Student: The surface this nanobody covers is made of helices and strands, on a Dabb family protein from an Actinomycetota bacterium.

The target sequence is: MITHVVMMKLHDPADRVEAATRLRSMQGQIPELLSVEVLIDSLGRDGCFDLVLRSTHTDEHGLIGYLEHPVHQELLAWLRPRLADRAVVDAQ

The starting nanobody is: EVQLVESGGGLVQPGGSLRLSCAASGFDVFDAGMAWFRQAPGKEREGVSGIILILGRTYYADSVKGRFTISSDNAKNTVYLQMNSLRPEDTAVYYCARVRLTVSRSVSDLKPDYWGKGTLVTVSS

Computed backbone of the complex, before any changes:
């Protein structure tokens, strides 16, 4: 099982609730996405990102299937112009 | 709109070096596979090198291993091909391409879905 973790910094932090809603909505629409959790930063400290996604996939084929899935691609088209930065960790 | 713009081609002597650049727009190179292909006169277009950043993978054709290095600058949304120890048989039009993500480790399994217009590299005395 692969755990995919993405920390995201937004150009406008006011978008974080909508971003979280859209990210969570992928659950159930993508067979390769086994689970998705989204946490929004509560403290607003300097140097913190605005939200984090944690998703799970059966294996690397599953992760690739998720990344290329049309539902994910459509969400990414909305999200990408709003992203100022991101960091990714993939763990087994 | 996806766009791929290559630069850095030119005329170079055998043993010389060139660095090709591919500036991407309309998507984030970190989310995609990126590759260089080349086509010499009278030959089929062939994969040269590739990079899939989100999977931490690089790909090289056997003919270029040890001489060519693929890299990226994610802040500039740009992929590079550093070509060292160039040979006359490296003469070709080099194309930047976006490729589908894959678990394969072979450059021959990279499957383009978008192509740049190409940049000419000529290796000659």
């Amino acid at each position: 099982m692969i755990t995919h973790v993405v920390m995201m910094k937004l150009h406008d932090p006011a978008d974080r609730v909508e971003a979280a809603t859209r990210l969570r909505s992928m659950q159930g629409q993508i067979p390769e996405l086994l689970s998705v959790e989204v946490l929004i930063d509560s403290l607003g400290r300097d140097g913190c990102f605005d939200l984090v996604l944690r998703s799970t996939h059966t294996d690397e084929h599953g992760l690739i299937g998720y990344l290329e899935h049309p539902v994910h691609q459509e969400l990414l088209a909305w999200l990408r112009p709003r992203l100022a930065d991101r960091a990714v960790v993939d763990a087994q | 709109e996806v766009q791929l713009v290559e630069s850095g081609g030119g005329l170079v002597q055998p043993g010389g070096s060139l660095r090709l650049s591919c500036a991407a727009s309309g998507f984030d190179v970190f989310d995609a596979g990126m590759a260089w292909f080349r086509q010499a006169p009278g030959k089929e277009r062939e994969g040269v090198s590739g990079i899939i950043l989100i999977l931490g993978r690089t790909y090289y054709a056997d003919s270029v291993k040890g001489r060519f290095t693929i890299s990226s600058d994610n802040a500039k949304n740009t992929v590079y091909l550093q070509m060292n120890s160039l040979r006359p048989e490296d003469t070709a039009v080099y194309y930047c391409a976006r490729v589908r993500l894959t678990v394969s480790r072979s450059v021959s399994d990279l499957k383009p879905d978008y192509w740049g217009k190409g940049t000419l590299v000529t290796v000659s005395s």

How should I read the designs?

Tutor: Every structure and binding effect here comes from computation rather than measurement. Each design mutates the current lead, which at first is the starting nanobody. Numbering runs sequentially along each chain, without an antibody scheme.

Student: The first design is D31Y, in the binder's CDR1 loop. The starting nanobody has no reliable pose, so Asp31 has no assignable contacts. Is the variant predicted to retain less affinity than the current lead?

Tutor: No, it is predicted to retain about the same. With an aromatic ring replacing the acid, the pose stays uncertain, and the mutation is dropped.

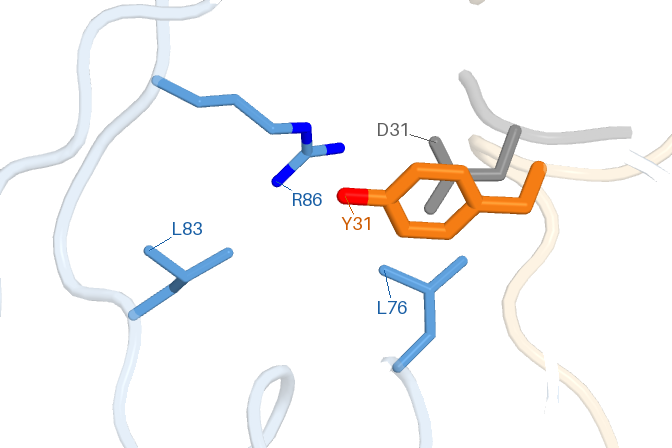
Binder mutation D31Y, with the old side chain gray, the new one orange, and target Leu76, Leu83 and Arg86 blue. In every panel, a dashed line is a polar contact in that particular model; some don't hold up in repeat predictions, and the text doesn't count them.

Student: What is the impact of F27Y/V103S, in CDR1 and CDR3?

Tutor: Predicted binding strength is essentially unaffected. Both mutations add a hydroxyl, but there is still no dependable pose in which to look for partners.

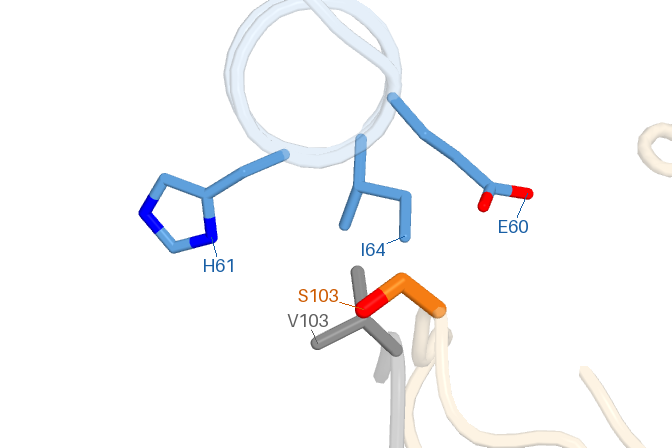
Binder mutation V103S with target Glu60, His61 and Ile64.

Student: Does F30I/L101P, in the same loops, improve binding?

Tutor: No, the prediction is a regression, and the pose remains unsettled. Proline may constrain CDR3 awkwardly, or the ring of binder Phe30 may be missed; this pair cannot separate the two.

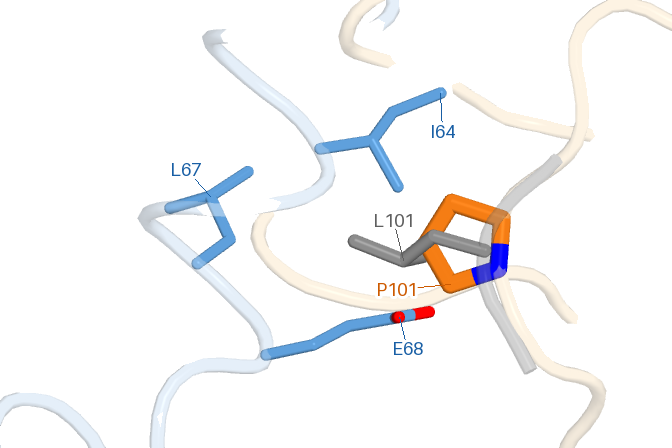
Binder mutation L101P with target Ile64, Leu67 and Glu68.

Student: Does R57Q, in CDR2, retain less affinity than the current lead?

Tutor: No, computed affinity is about the same. Removing this positive charge leaves the nanobody's placement unresolved.

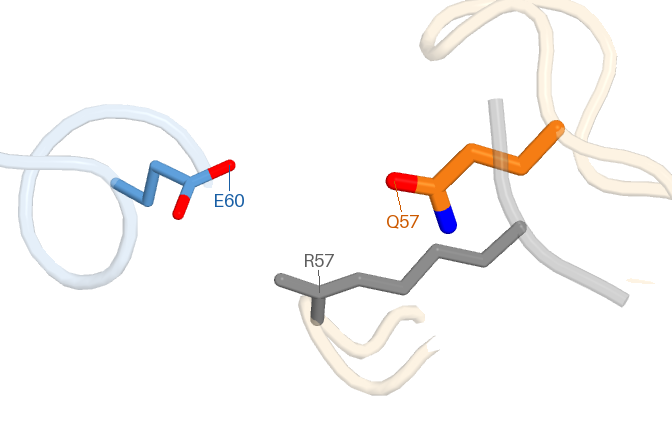
Binder mutation R57Q with target Glu60.

Student: How does R100K, in CDR3, affect binding strength?

Tutor: It is expected to stay about level. Lysine preserves the charge, and again no trustworthy pose emerges.

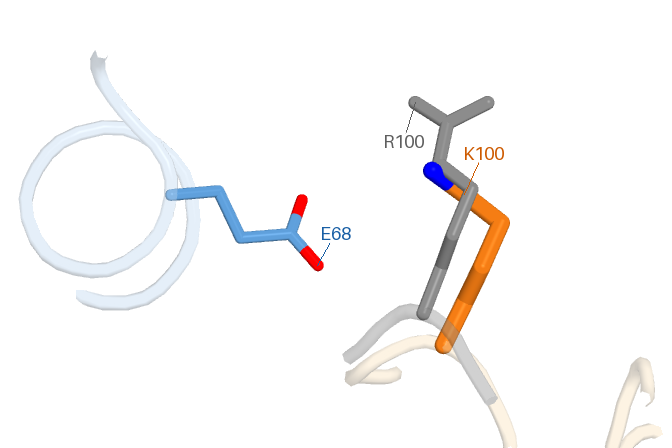
Binder mutation R100K with target Glu68.

Student: Is G26Y, in CDR1, an improvement?

Tutor: No, modelled binding is neither better nor worse. A large ring where there was no side chain does not settle the pose, so the starting nanobody remains the current lead.

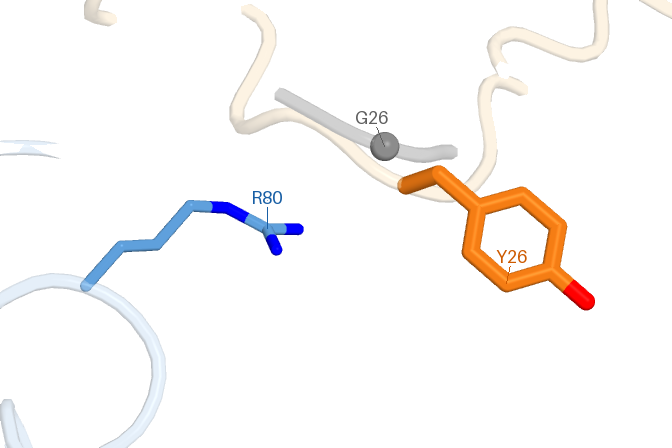
Binder mutation G26Y with target Arg80.

Student: L53R replaces a CDR2 leucine, also without assignable contacts. Does it retain less affinity?

Tutor: No, it is predicted to hold more, and it becomes the current lead. The nanobody now has a pose that can be read, yet its Arg53 makes no consistent contact with the target, so contacts do not explain the gain. Perhaps a charged residue suits an exposed position better than leucine does.

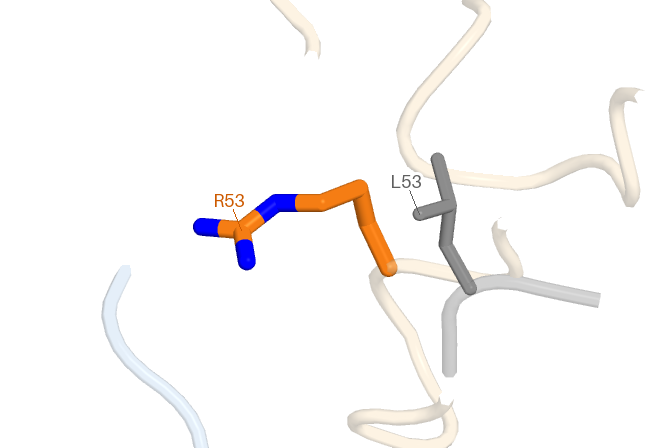
Binder mutation L53R, with no target residue near enough to draw.

Student: In that lead, binder Asp31 rests against target Leu76 and forms a salt bridge with Arg86, while binder Leu101 lies on target Ile64 and Leu67. What is the impact of D31Y/L101R?

Tutor: Predicted binding strength falls sharply, and the pose becomes unreliable. Tyrosine cannot make the salt bridge, and arginine brings charge to a hydrophobic patch. Either could be responsible. D31Y was neutral earlier, but in a design with no defined interface to lose.

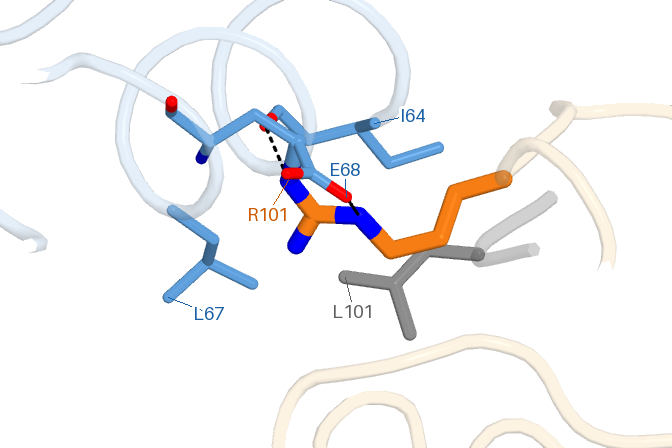
Binder mutation L101R with target Ile64, Leu67 and Glu68.

Student: L101G changes only that leucine over target Ile64 and Leu67. Does it improve binding?

Tutor: No, it is a large predicted regression, with no dependable pose. Glycine removes the side chain and loosens the backbone, which suggests that Leu101 helps anchor CDR3 on the target's helical surface.

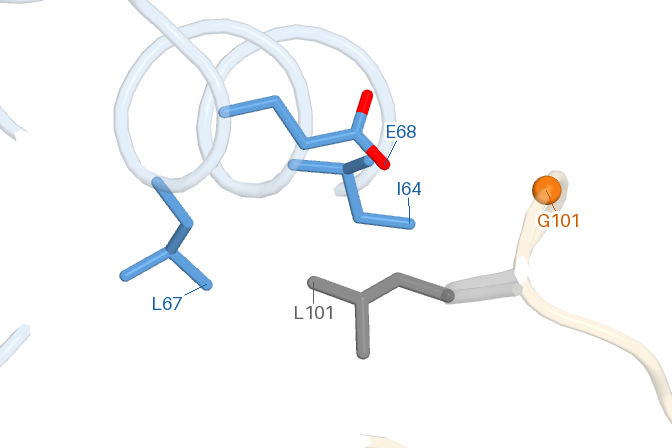
Binder mutation L101G, laid onto the earlier design's pose, with target Ile64, Leu67 and Glu68.

Student: Binder Arg57 in CDR2 and Arg105 in CDR3 both form salt bridges with target Glu60. Does R57K/R105E retain less affinity than the current lead?

Tutor: No, it holds more in the prediction, and both mutations join L53R in the current lead. Lys57 keeps the bridge, while Glu105 puts a negative charge near target Glu60. That would ordinarily repel, so the contacts do not account for the gain, and neither mutation can take the credit alone.

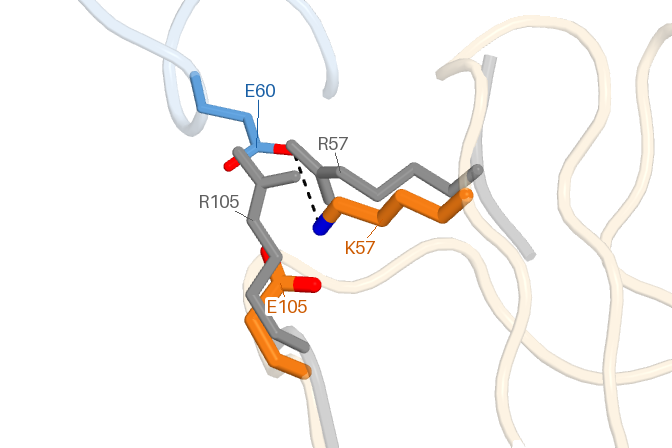
Binder mutations R57K/R105E with target Glu60.

Student: Binder Phe30 in CDR1 lies against the target's strand residues Arg86 and Val88. What does F30K do to binding strength?

Tutor: Computed binding strength drops steeply, and the nanobody loses its defined placement. A phenyl ring can cover valine and the flank of an arginine. Lysine probably gives up that fit while bringing a like charge toward target Arg86.

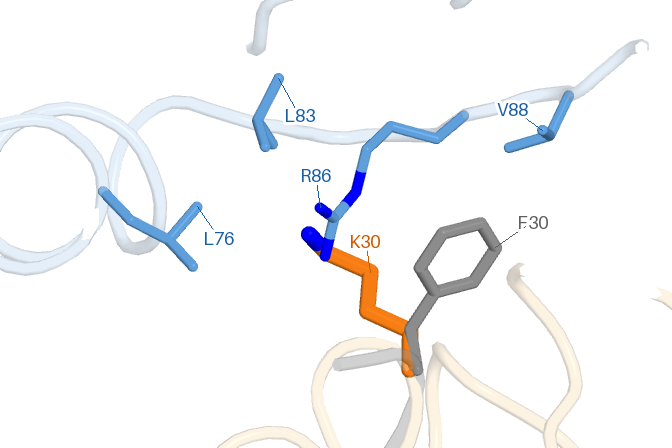
Binder mutation F30K, laid onto the earlier design's pose, with target Leu76, Leu83, Arg86 and Val88.

Student: Binder Lys57 bridges to target Glu60, and binder Glu105 sits near that same acid. Is K57R/E105K an improvement?

Tutor: No, the prediction is a large regression. Arg57 keeps the bridge, but Lys105 finds no steady partner. Elsewhere, binder Arg100 gains a salt bridge with target Glu68 and binder Val103 reaches target Ile64, while binder Ile54 loses target His4. The nanobody may be shifting into a poorer fit despite the added contacts.

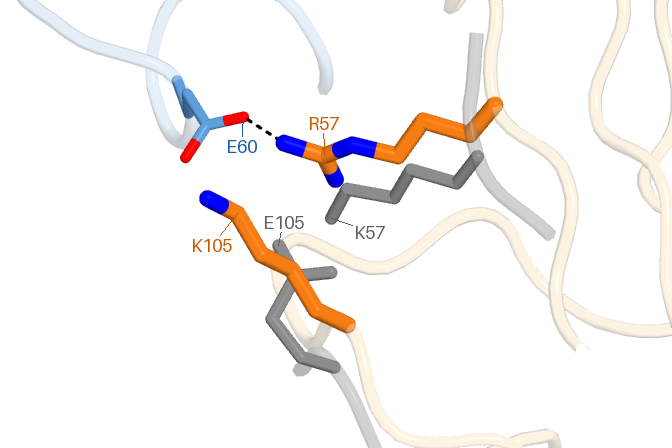
Binder mutations K57R/E105K with target Glu60.

Student: L101M returns to the leucine on target Ile64 and Leu67. Does it retain less affinity than the current lead?

Tutor: Yes, it is predicted to retain far less. Met101 touches both residues and adds target Glu68, including a backbone hydrogen bond, so the contacts offer no clear explanation. My inference is that this spot favors leucine's branched shape, and hydrophobicity alone is insufficient.

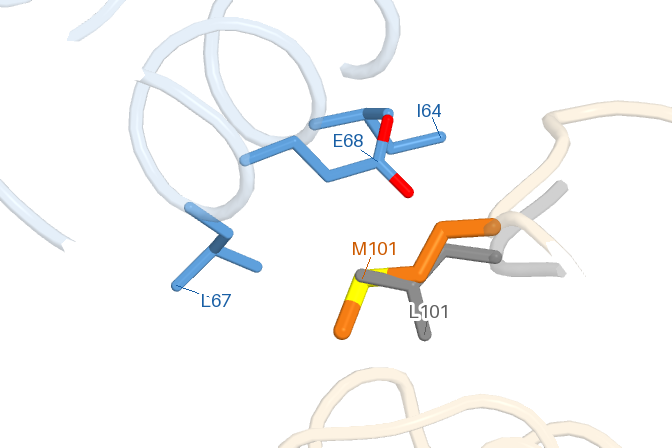
Binder mutation L101M with target Ile64, Leu67 and Glu68.

Student: Binder Leu55 in CDR2 sits against target Leu63 and Ile64. What is the impact of L55M?

Tutor: Predicted binding strength increases, making this the current lead. Met55 keeps both contacts and also reaches target Leu67. Its longer, more flexible side chain may settle more snugly into this part of the hydrophobic patch.

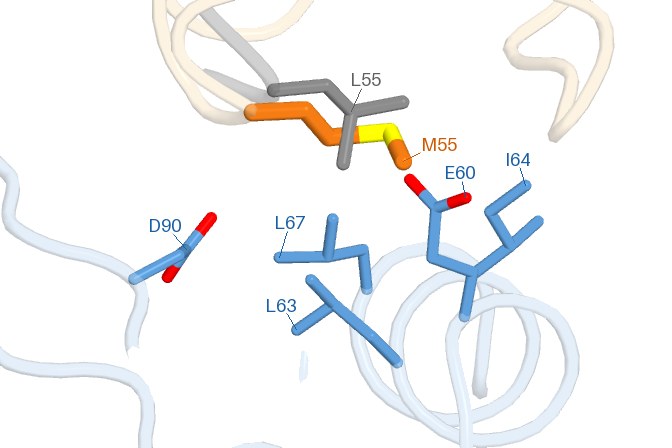
Binder mutation L55M with target Glu60, Leu63, Ile64, Leu67 and Asp90.

Student: With Met55 on that patch and binder Val103 against target Glu60 and His61, does M55L/V103P improve binding?

Tutor: No, modelled binding regresses. Pro103 keeps valine's contacts and adds target Ile64. Leu55 here touches target Leu63, Ile64 and Leu67, so merely reaching Leu67 is unlikely to be methionine's whole advantage. Undoing a favorable mutation probably contributes, and proline's own effect remains unknown.

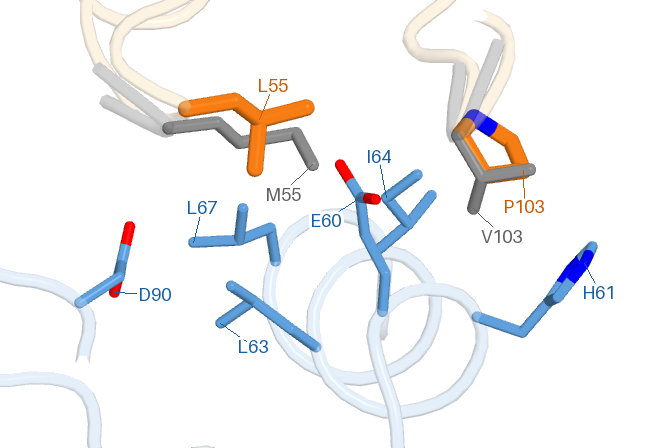
Binder mutations M55L/V103P with target Glu60, His61, Leu63, Ile64, Leu67 and Asp90.

Student: Binder Ile54 in CDR2 touches target His4, on a strand, and Leu67, on a helix. Does I54G retain less affinity than the current lead?

Tutor: Yes, its expected affinity is far lower, and no reliable pose remains. Isoleucine probably fills the space between strand and helix, where glycine would leave a gap and a floppier loop.

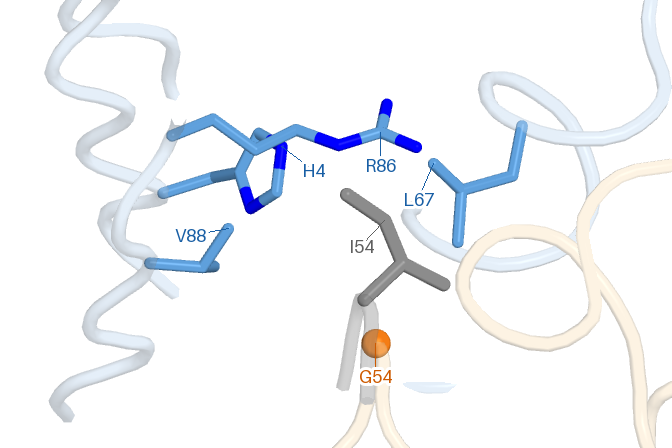
Binder mutation I54G with target His4, Leu67, Arg86 and Val88.

Student: D28F/I54V changes that isoleucine along with CDR1's Asp28, which lies against target Arg80 and forms a salt bridge with Arg86. How does it affect binding strength?

Tutor: Predicted binding strength decreases greatly. Phe28 still touches target Arg80, but the bridge is gone. Val54 keeps target Leu67 and loses His4. Meanwhile, binder Met55 loses target Leu63, and binder Leu101 gains target Glu68. The missing charge, the shorter side chain at 54, or both could be the cause.

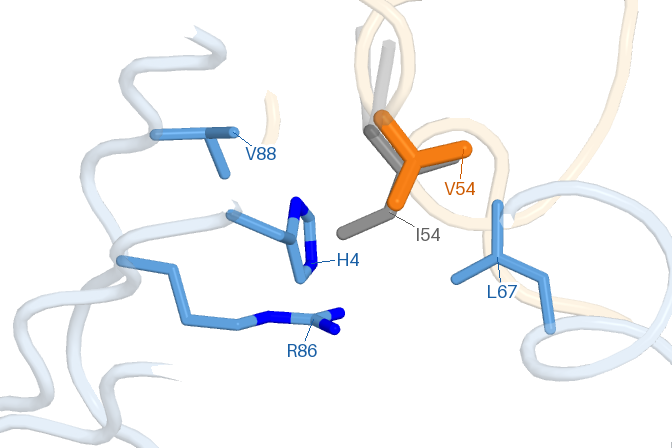
Binder mutation I54V with target His4, Leu67, Arg86 and Val88.

Student: Which design comes out best overall?

Tutor: The one carrying L53R/L55M/R57K/R105E. It is predicted to bind far better than the starting nanobody, with moderate confidence in its interface.

Its sequence is: EVQLVESGGGLVQPGGSLRLSCAASGFDVFDAGMAWFRQAPGKEREGVSGIIRIMGKTYYADSVKGRFTISSDNAKNTVYLQMNSLRPEDTAVYYCARVRLTVSESVSDLKPDYWGKGTLVTVSS

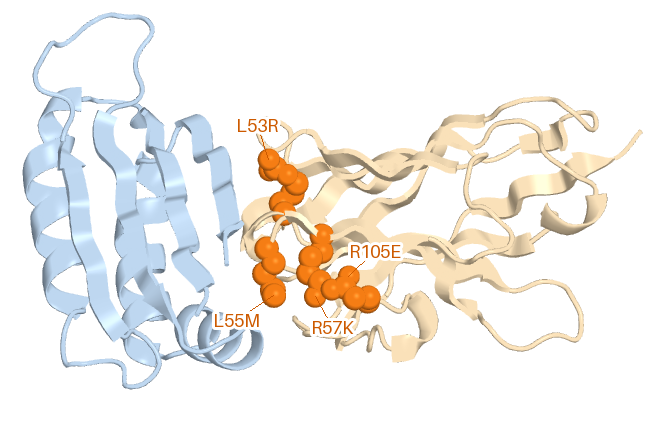
The whole final complex, with the target pale blue, the binder pale orange, and side chains that differ from the start as orange spheres.

Student: So what does this target want from a binder?

Tutor: The predictions favor a closely fitted hydrophobic center. Binder Ile54 spans target His4 and Leu67, binder Met55 covers target Leu63, Ile64 and Leu67, and binder Leu101 shares the last two. Shape appears to matter, since methionine is preferred to leucine at 55 and the reverse holds at 101.

In CDR1, they favor an aromatic residue flanked by acids. Binder Phe30 lies on target Arg86 and Val88, binder Asp28 bridges to target Arg86, and binder Asp31 bridges to target Arg80 and Arg86. The case for the acids is less direct, because their losses come from paired mutations.

Around target Glu60, the favored binder combines a salt bridge from Lys57, packing from Val103, and Glu105 despite its like charge. Binder Arg53 is favored too, without a steady target partner.

The predictions argue against glycine at binder positions 54 or 101, lysine at 30, and making 57 and 105 both positive. They also caution against choosing a mutation just because it adds contacts, as several designs gain them while losing predicted affinity.